# Mutating a minibinder against RuvC

The target is the bacterial crossover junction endodeoxyribonuclease RuvC.

Target sequence: MNNNNSRNSVLGIDPGTNATGFGIVEMCGNGLKAKLFGVIRSRPNTSLADRLLRIFSELTSIIQAERPSFCAIETVFNAKNPRSSLVLGHARGVSMLAARNQGLDLFEYSPLEVKKAVVGYGRAQKCQVQDMVRVILGIRERVPQDAADALAVAICHLNSCNYSAF

Starting binder: DEEKEELLQEFLRAFRKFLEALLKSLSDDDDDDDDDKEELRRTIQLYMRYFKSFAKNNGMDEEAAMRAFERELEELLRRQ

Co-folded model of the target and the binder:
């Protein structure tokens, strides 16, 4: 019997216009482990609609296979222009829909919250967050930036969920 | 075994790098701010939790790993 929901595990998502990062972190006893991570990419000539379908389909498959307990996603922040904001919003919305359609509760975290939760202070650089993710999870292989960011928000949720007095 | 030691040293290097960056940012603030001291304390406590998790996940002796962490922390703070 596959009882993945008996563990405290979180799917983190870093939605992006060209690439969507994902990562699943689980709490095993007192330890944090990366169960799965990667990046959902579309070919350069893929329409927006087909990109969104790919994100939805791949996240759905990941959720069905791994059955995380929660989904965590970083808040949308400061797009360079209105069109970039709109397109990023589409990727974010599809990601949230995929998670919710599979029954996962969703939690949002600001970049500041993620930095504080992962590195300990909010003025940390993004590269410090990515480096700390590798260290915390004991990952020896290279982690794509989008996947590292997705893992970071999952860690943020686990720290918030299991250390609420913090 | 050699692989575990390499992971431990990678963690300690990253830990030192992050704490050095924090300490530098705090020293650029001319306040003897209790908030800064509390932020440092909380960050160290967070890293201790992470290091315990790291040691457990990698089958290391948790007490020995914590002693290594504490030695690194003491050395780093002595330089300040």
């Amino acid at each position: 019997m596959n009882n993945n929901n008996s563990r405290n595990s979180v799917l983190g998502i870093d939605p992006g216009t060209n690439a969507t990062g994902f990562g699943i972190v689980e709490m095993c006893g007192n330890g944090l482990k990366a169960k799965l991570f990667g990046v959902i990419r579309s070919r350069p000539n893929t329409s927006l609609a087909d990109r969104l379908l790919r994100i939805f389909s791949e996240l759905t498959s990941i959720i069905q296979a791994e059955r995380p307990s929660f989904c965590a996603i970083e808040t949308v922040f400061n797009a360079k222009n209105p069109r970039s904001s709109l397109v990023l919003g589409h990727a974010r919305g599809v990601s949230m829909l995929a998670a919710r359609n599979q029954g996962l509760d969703l939690f949002e975290y600001s970049p500041l919250e993620v930095k504080k939760a992962v590195v300990g202070y909010g003025r940390a650089q993004k590269c410090q967050v990515q480096d700390m993710v590798r260290v915390i999870l004991g990952i020896r292989e290279r982690v794509p930036q989008d996947a590292a960011d997705a893992l970071a928000v999952a860690i943020c949720h686990l720290n918030s969920c299991n250390y609420s007095a913090f | 075994d050699e692989e575990k030691e390499e992971l431990l040293q990678e963690f300690l290097r990253a830990f030192r790098k992050f704490l050095e960056a924090l300490l530098k940012s705090l020293s650029d603030d001319d306040d003897d701010d209790d908030d800064d001291k509390e932020e440092l304390r909380r960050t160290i406590q967070l890293y201790m939790r992470y290091f315990k998790s790291f040691a457990k996940n990698n089958g290391m002796d948790e007490e020995a790993a914590m002693r290594a962490f504490e030695r690194e922390l003491e050395e780093l703070l002595r330089r300040q």

All structures and effects on binding described here come from computation, not experiment.

## Round 1: L22M

L22, in the binder's first helix, packed against target Y121. The L22M variant's affinity was estimated to be lower than that of the starting design, which remained the running best. No reliable bound structure emerged, so the cause was unclear.

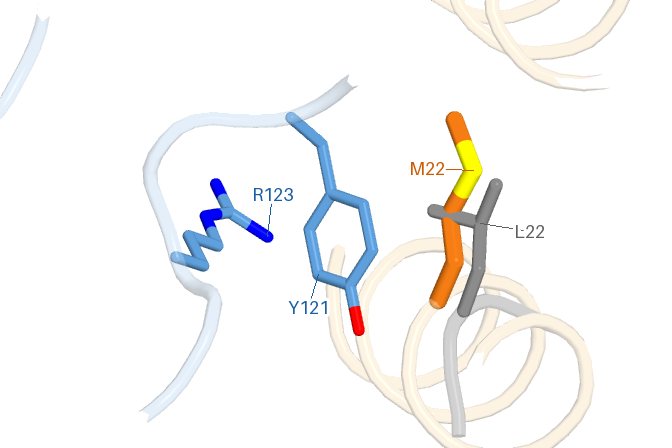
L22M near target Y121 and R123, with the old side chain gray, the new one orange and target residues blue. These views use one predicted model apiece and draw its polar contacts as dashes; only those that persist from model to model count as bonds in the text.

## Round 2: S25D, F54L, K56R

First-helix S25 hydrogen-bonded to target R123. In the second helix, F54 grazed target V135 and K56 grazed N30. Together, the mutations were expected to raise affinity greatly, and this variant became the running best.

D25 packed against and hydrogen-bonded to target Y121, L54 lightly touched V135 through G138, and R56 brushed N30 and G31. Binder F11 also reached target I136. The smaller leucine may have let the helices settle closer to the target, but no single mutation could be credited.

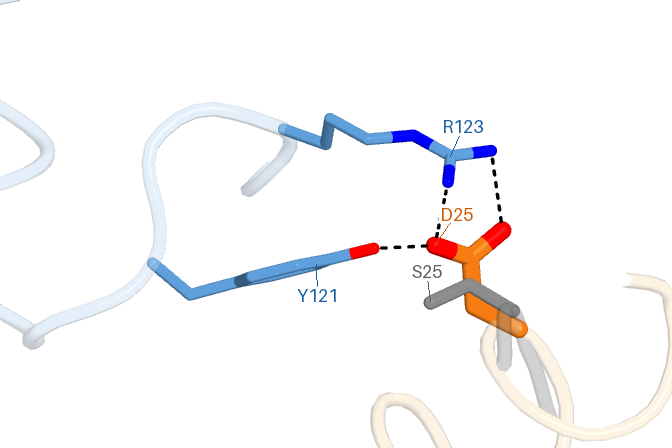
S25D with target Y121 and R123.

## Round 3: L46V

Second-helix L46 packed against target V119. When L46V was modeled, the complex was strongly destabilized. Valine touched target V119 and G120, but binder A14 and F18 lost target M132, and binder Y50 lost its hydrogen bond to the V118 backbone. The shorter side chain may have shifted how the helices sat.

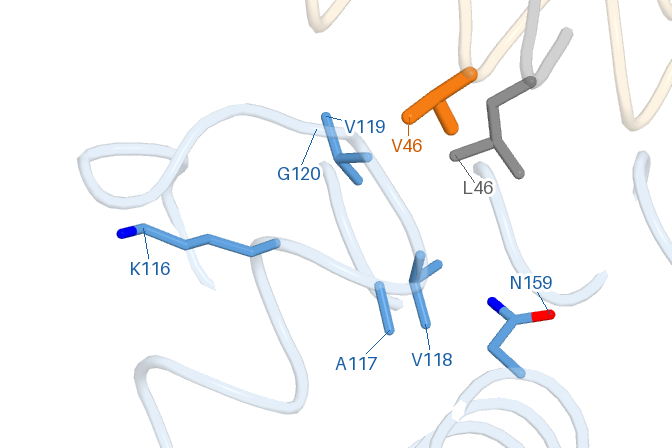
L46V with target K116 through G120 and N159.

## Round 4: Y50H, N58L

In the second helix, Y50 packed against target L32, V118 and I136 and hydrogen-bonded to N159 and the V118 backbone. N58 had no stable target contact. The variant's affinity was estimated to be far below that of the running best.

H50 kept the backbone bond and I136 contact but lost the rest, while L58 made no lasting contact. Histidine was probably too small and polar for this site, though N58L may have contributed.

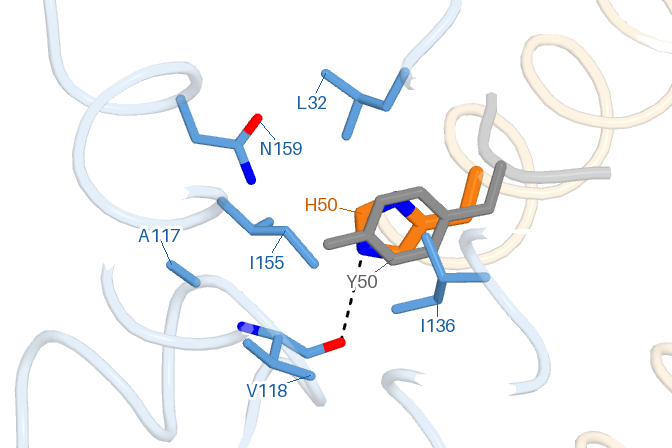
Y50H with target L32, V118, I136 and N159.

## Round 5: F15Y

First-helix F15 only brushed target M132. F15Y was expected to lower affinity sharply. Tyrosine held no steady target contact, and binder F18 lost target V119. The added hydroxyl may have been poorly accommodated in nonpolar surroundings, disturbing nearby packing.

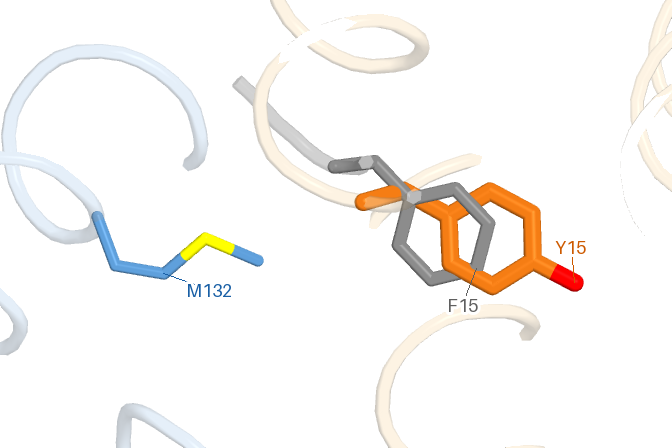
F15Y with target M132.

## Round 6: K4R, L26K, L54D

First-helix K4 and L26 lightly touched target R140 and Y121, respectively, while L54 skimmed target V135 through G138. When these mutations were modeled, the complex was severely destabilized and had no dependable binding arrangement. Placing aspartate's charge beside a hydrophobic patch was a plausible cause, but the effects could not be separated.

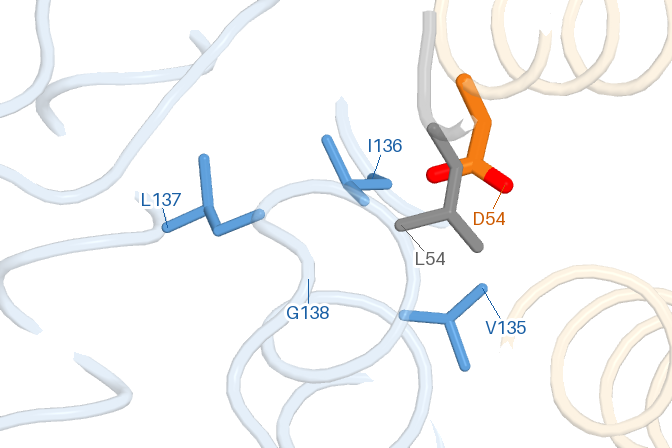
L54D with target V135 through G138.

## Round 7: L54I

This mutation changed only binder L54, at the edge of target V135 through G138. The L54I variant's affinity was estimated to be much lower than that of the running best, and its placement on the target was uncertain. Isoleucine is as hydrophobic as leucine but branches nearer the backbone, suggesting that shape mattered here.

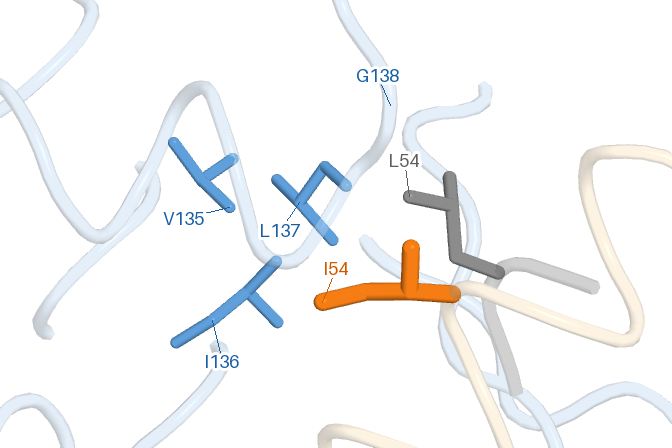
L54I with target V135 through G138.

## Round 8: Y50N

Binder Y50 lay against target L32, V118 and I136, with a hydrogen bond to N159. Y50N was expected to weaken binding greatly. No trustworthy complex was obtained. A short, polar asparagine probably could not replace the ring's hydrophobic surface or reach.

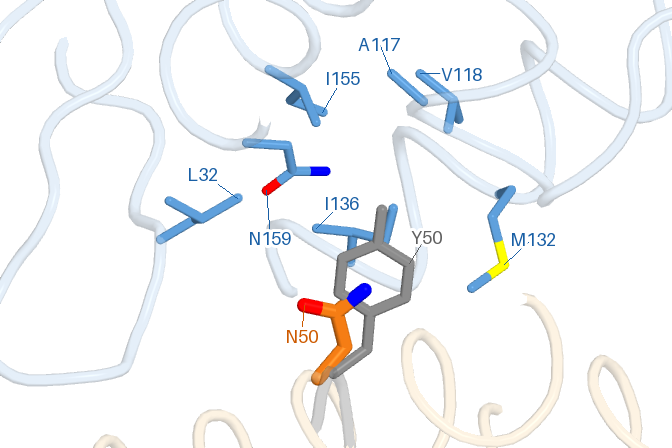
Y50N with target L32, V118, I136 and N159.

## Round 9: S53A

Second-helix S53 packed against target G31 and hydrogen-bonded to the L32 backbone. When S53A was modeled, the complex was destabilized. Alanine only grazed target N30 and G31, and binder Y50 lost its packing on L32. Serine's hydroxyl likely helped hold this edge of the interface.

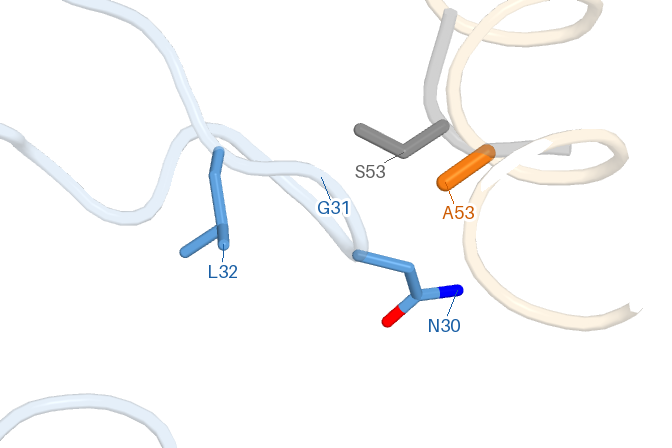
S53A with target N30, G31 and L32.

## Round 10: L22V

Binder L22 rested on target Y121. The L22V variant's affinity was estimated to be below that of the running best. Valine still packed on Y121, but binder F18 lost target M132. Since methionine had also fared worse, leucine's particular shape seemed to suit this position.

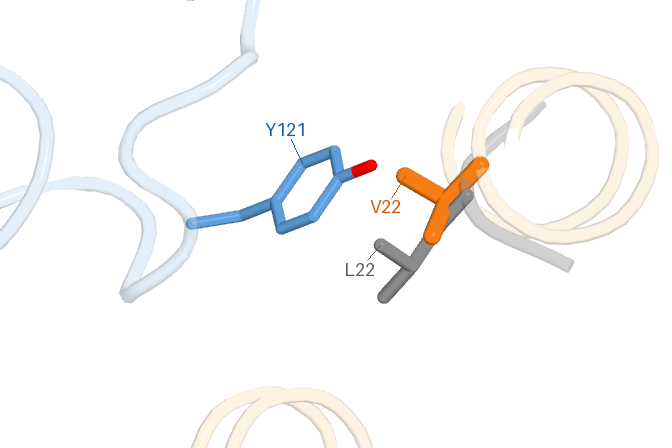
L22V with target Y121.

## Round 11: E10Q, A14E, R56K

In the first helix, E10 formed a salt bridge with target R134 and packed on V135, while A14 packed on M132 and V135. Second-helix R56 brushed target N30 and G31. The combination was expected to reduce affinity substantially.

Q10 lost the salt bridge, E14 brought negative charge close to target D131, and K56 remained peripheral. Lost attraction and new repulsion probably both hurt, though neither was tested alone.

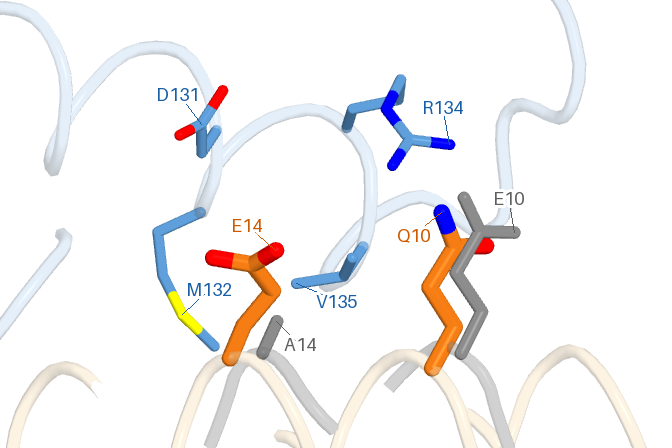
A14E and E10Q with target D131, M132, R134 and V135.

## Round 12: E39L, Y50Q

Second-helix E39 packed against target Y121, and Y50 sat among target L32, V118, I136 and N159. When both mutations were modeled, the complex was strongly destabilized.

L39 touched target K116 instead. Q50 packed on L32 and I136 and hydrogen-bonded to their backbones, but lost V118 and N159. The result again suggested that polar contacts could not replace tyrosine's ring, although E39L may have shared the blame.

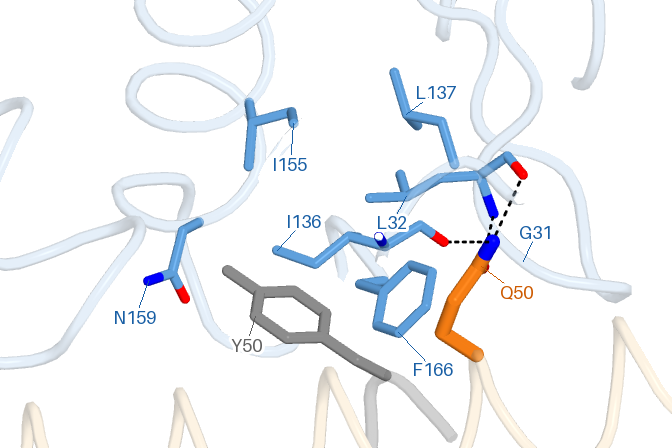
Y50Q with target L32, I136 and N159.

## Round 13: L54V

Binder L54 made light contact with target V135 through G138. The L54V variant's affinity was estimated to be far lower than that of the running best. Valine packed on target I136, but binder F11 lost that residue and binder Y50 lost target L32. Like isoleucine, valine branches close to the backbone, which may have disrupted the surrounding fit.

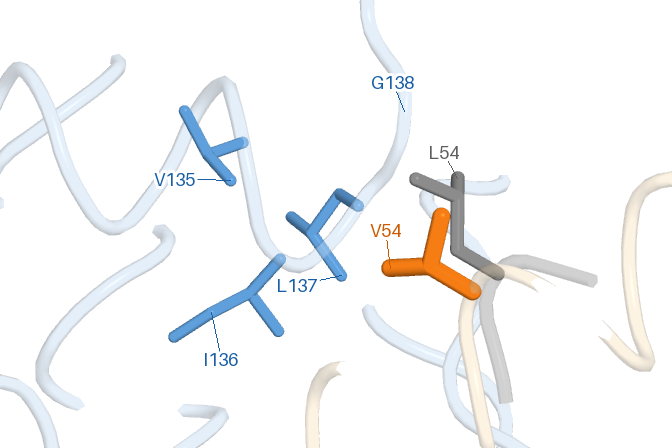
L54V with target V135 through G138.

## Round 14: L7K, F11W, A21G

In the first helix, L7 packed on target G138 and R140, F11 packed on V135 and I136, and A21 grazed Q128. These mutations were expected to leave affinity roughly intact, and were not carried forward.

K7 sat near the like-charged target R140, W11 had no stable contact, and G21 brushed Y121. Binder F15 now packed on target M132 and V135, perhaps compensating for the losses.

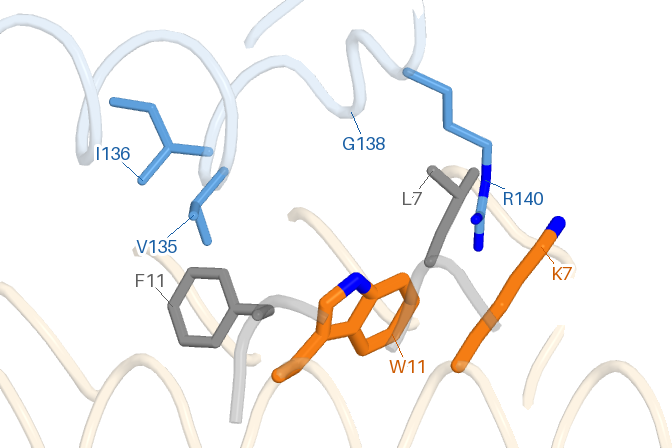
L7K and F11W with target V135, I136, G138 and R140.

## Round 15: Y47L

Second-helix Y47 packed against target V119 and M132 and hydrogen-bonded to the V119 backbone. When Y47L was modeled, the complex was stabilized, making this the running best.

Leucine kept only the M132 contact. However, binder T43 took up a hydrogen bond to the target V119 backbone, Y50 gained target F166, and S53 switched its backbone partner from target L32 to N30. A smaller hydrophobic residue may have let its neighbors fit better.

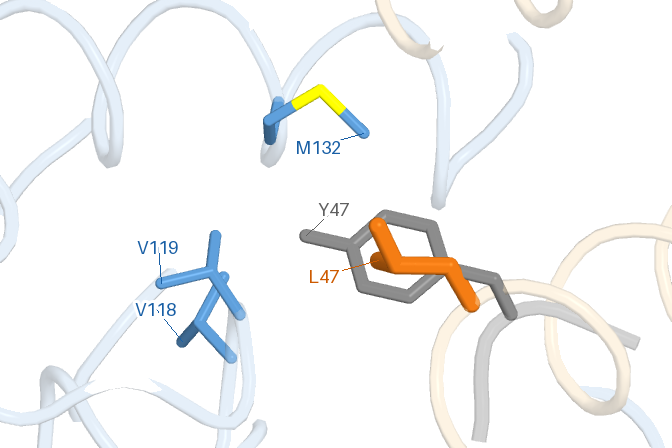
Y47L with target V118, V119 and M132.

## Round 16: R49S

Second-helix R49 packed against target F166. The R49S variant's affinity was estimated to be close to that of the running best, which was retained. Serine made no persistent contact, while binder Y50 regained its bond to the target V118 backbone. The arginine contact seemed dispensable or easily offset.

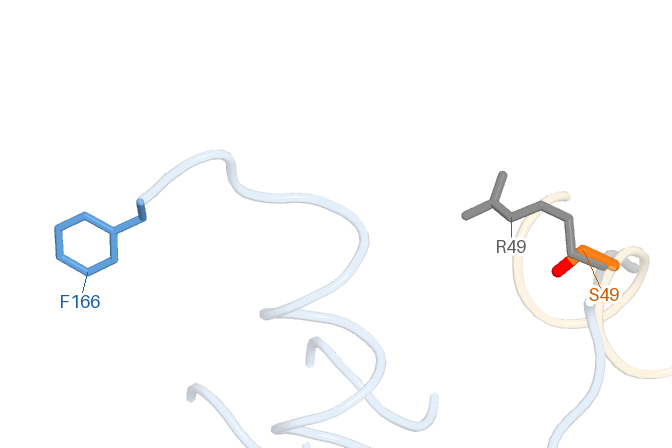
R49S with target F166.

## Round 17: E39D, R56Q

In the running best, binder E39 packed on target Y121 and formed a salt bridge with R123, while binder R56 grazed target N30. The pair of mutations was expected to lower affinity.

D39 kept the packing but lost the salt bridge, Q56 stayed marginal, and binder L47 lost target M132. Aspartate was perhaps too short to reach R123, though R56Q could also have mattered.

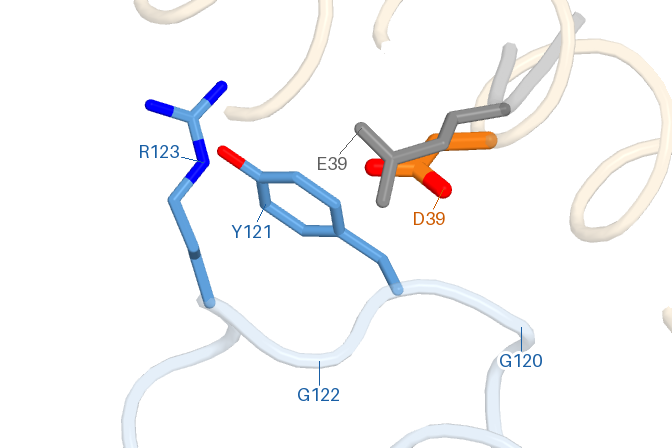
E39D with target Y121 and R123.

## Round 18: L7I, T43A

First-helix L7 packed on target G138 and R140, and second-helix T43 hydrogen-bonded to the target backbone at V119 and G120. When these mutations were modeled, the complex was stabilized, and the variant became the running best.

I7 kept R140, A43 packed on G120, and binder F11 gained target M132. Alanine is small and favors helices, so a closer fit may have outweighed the lost hydrogen bonds, but neither mutation was isolated.

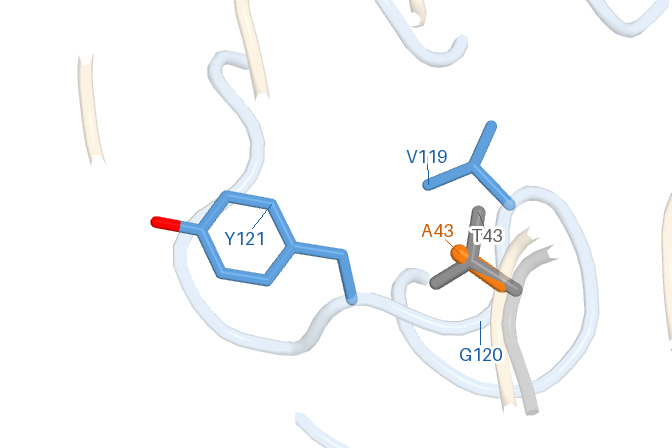
T43A with target V119, G120 and Y121.

## The final design

The best design overall carried L7I, S25D, T43A, Y47L, F54L and K56R. It had a confidently modeled interface and was predicted to bind far better than the starting binder.

Final binder: DEEKEEILQEFLRAFRKFLEALLKDLSDDDDDDDDDKEELRRAIQLLMRYFKSLARNNGMDEEAAMRAFERELEELLRRQ

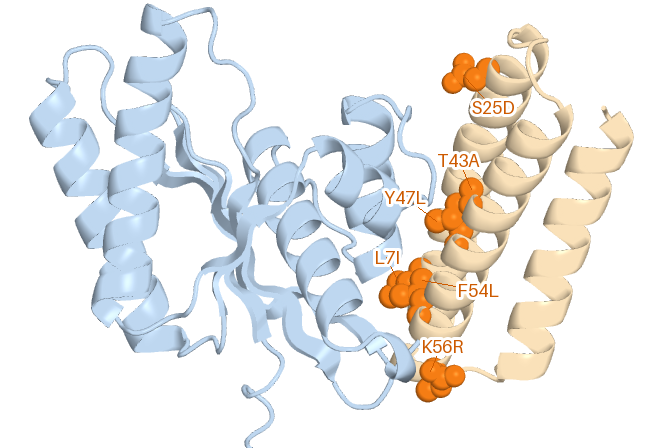
The final complex, with the target pale blue, the binder pale orange and the changed side chains as orange spheres.

## What RuvC wants from a binder

The predictions favored well-fitted hydrophobic side chains over target V118, V119, M132, V135 and I136, supplied by binder F11, A14, F18, L46, L47 and Y50. Tyrosine at 50 combined ring packing with hydrogen bonds, and every variant replacing it fared far worse. Leucine was preferred at 22, 46, 47 and 54, and phenylalanine over tyrosine at 15.

Around this core, the predictions favored serine at binder position 53 for bonding to the target backbone, and glutamates at 10 and 39 facing target R134, R140 and R123. Binder position 49 was more forgiving.

They argued against valine at binder positions 22, 46 and 54, isoleucine at 54, and smaller polar residues at 50. Less certainly, they also disfavored negative charge beside target D131 or the V135–I136 patch.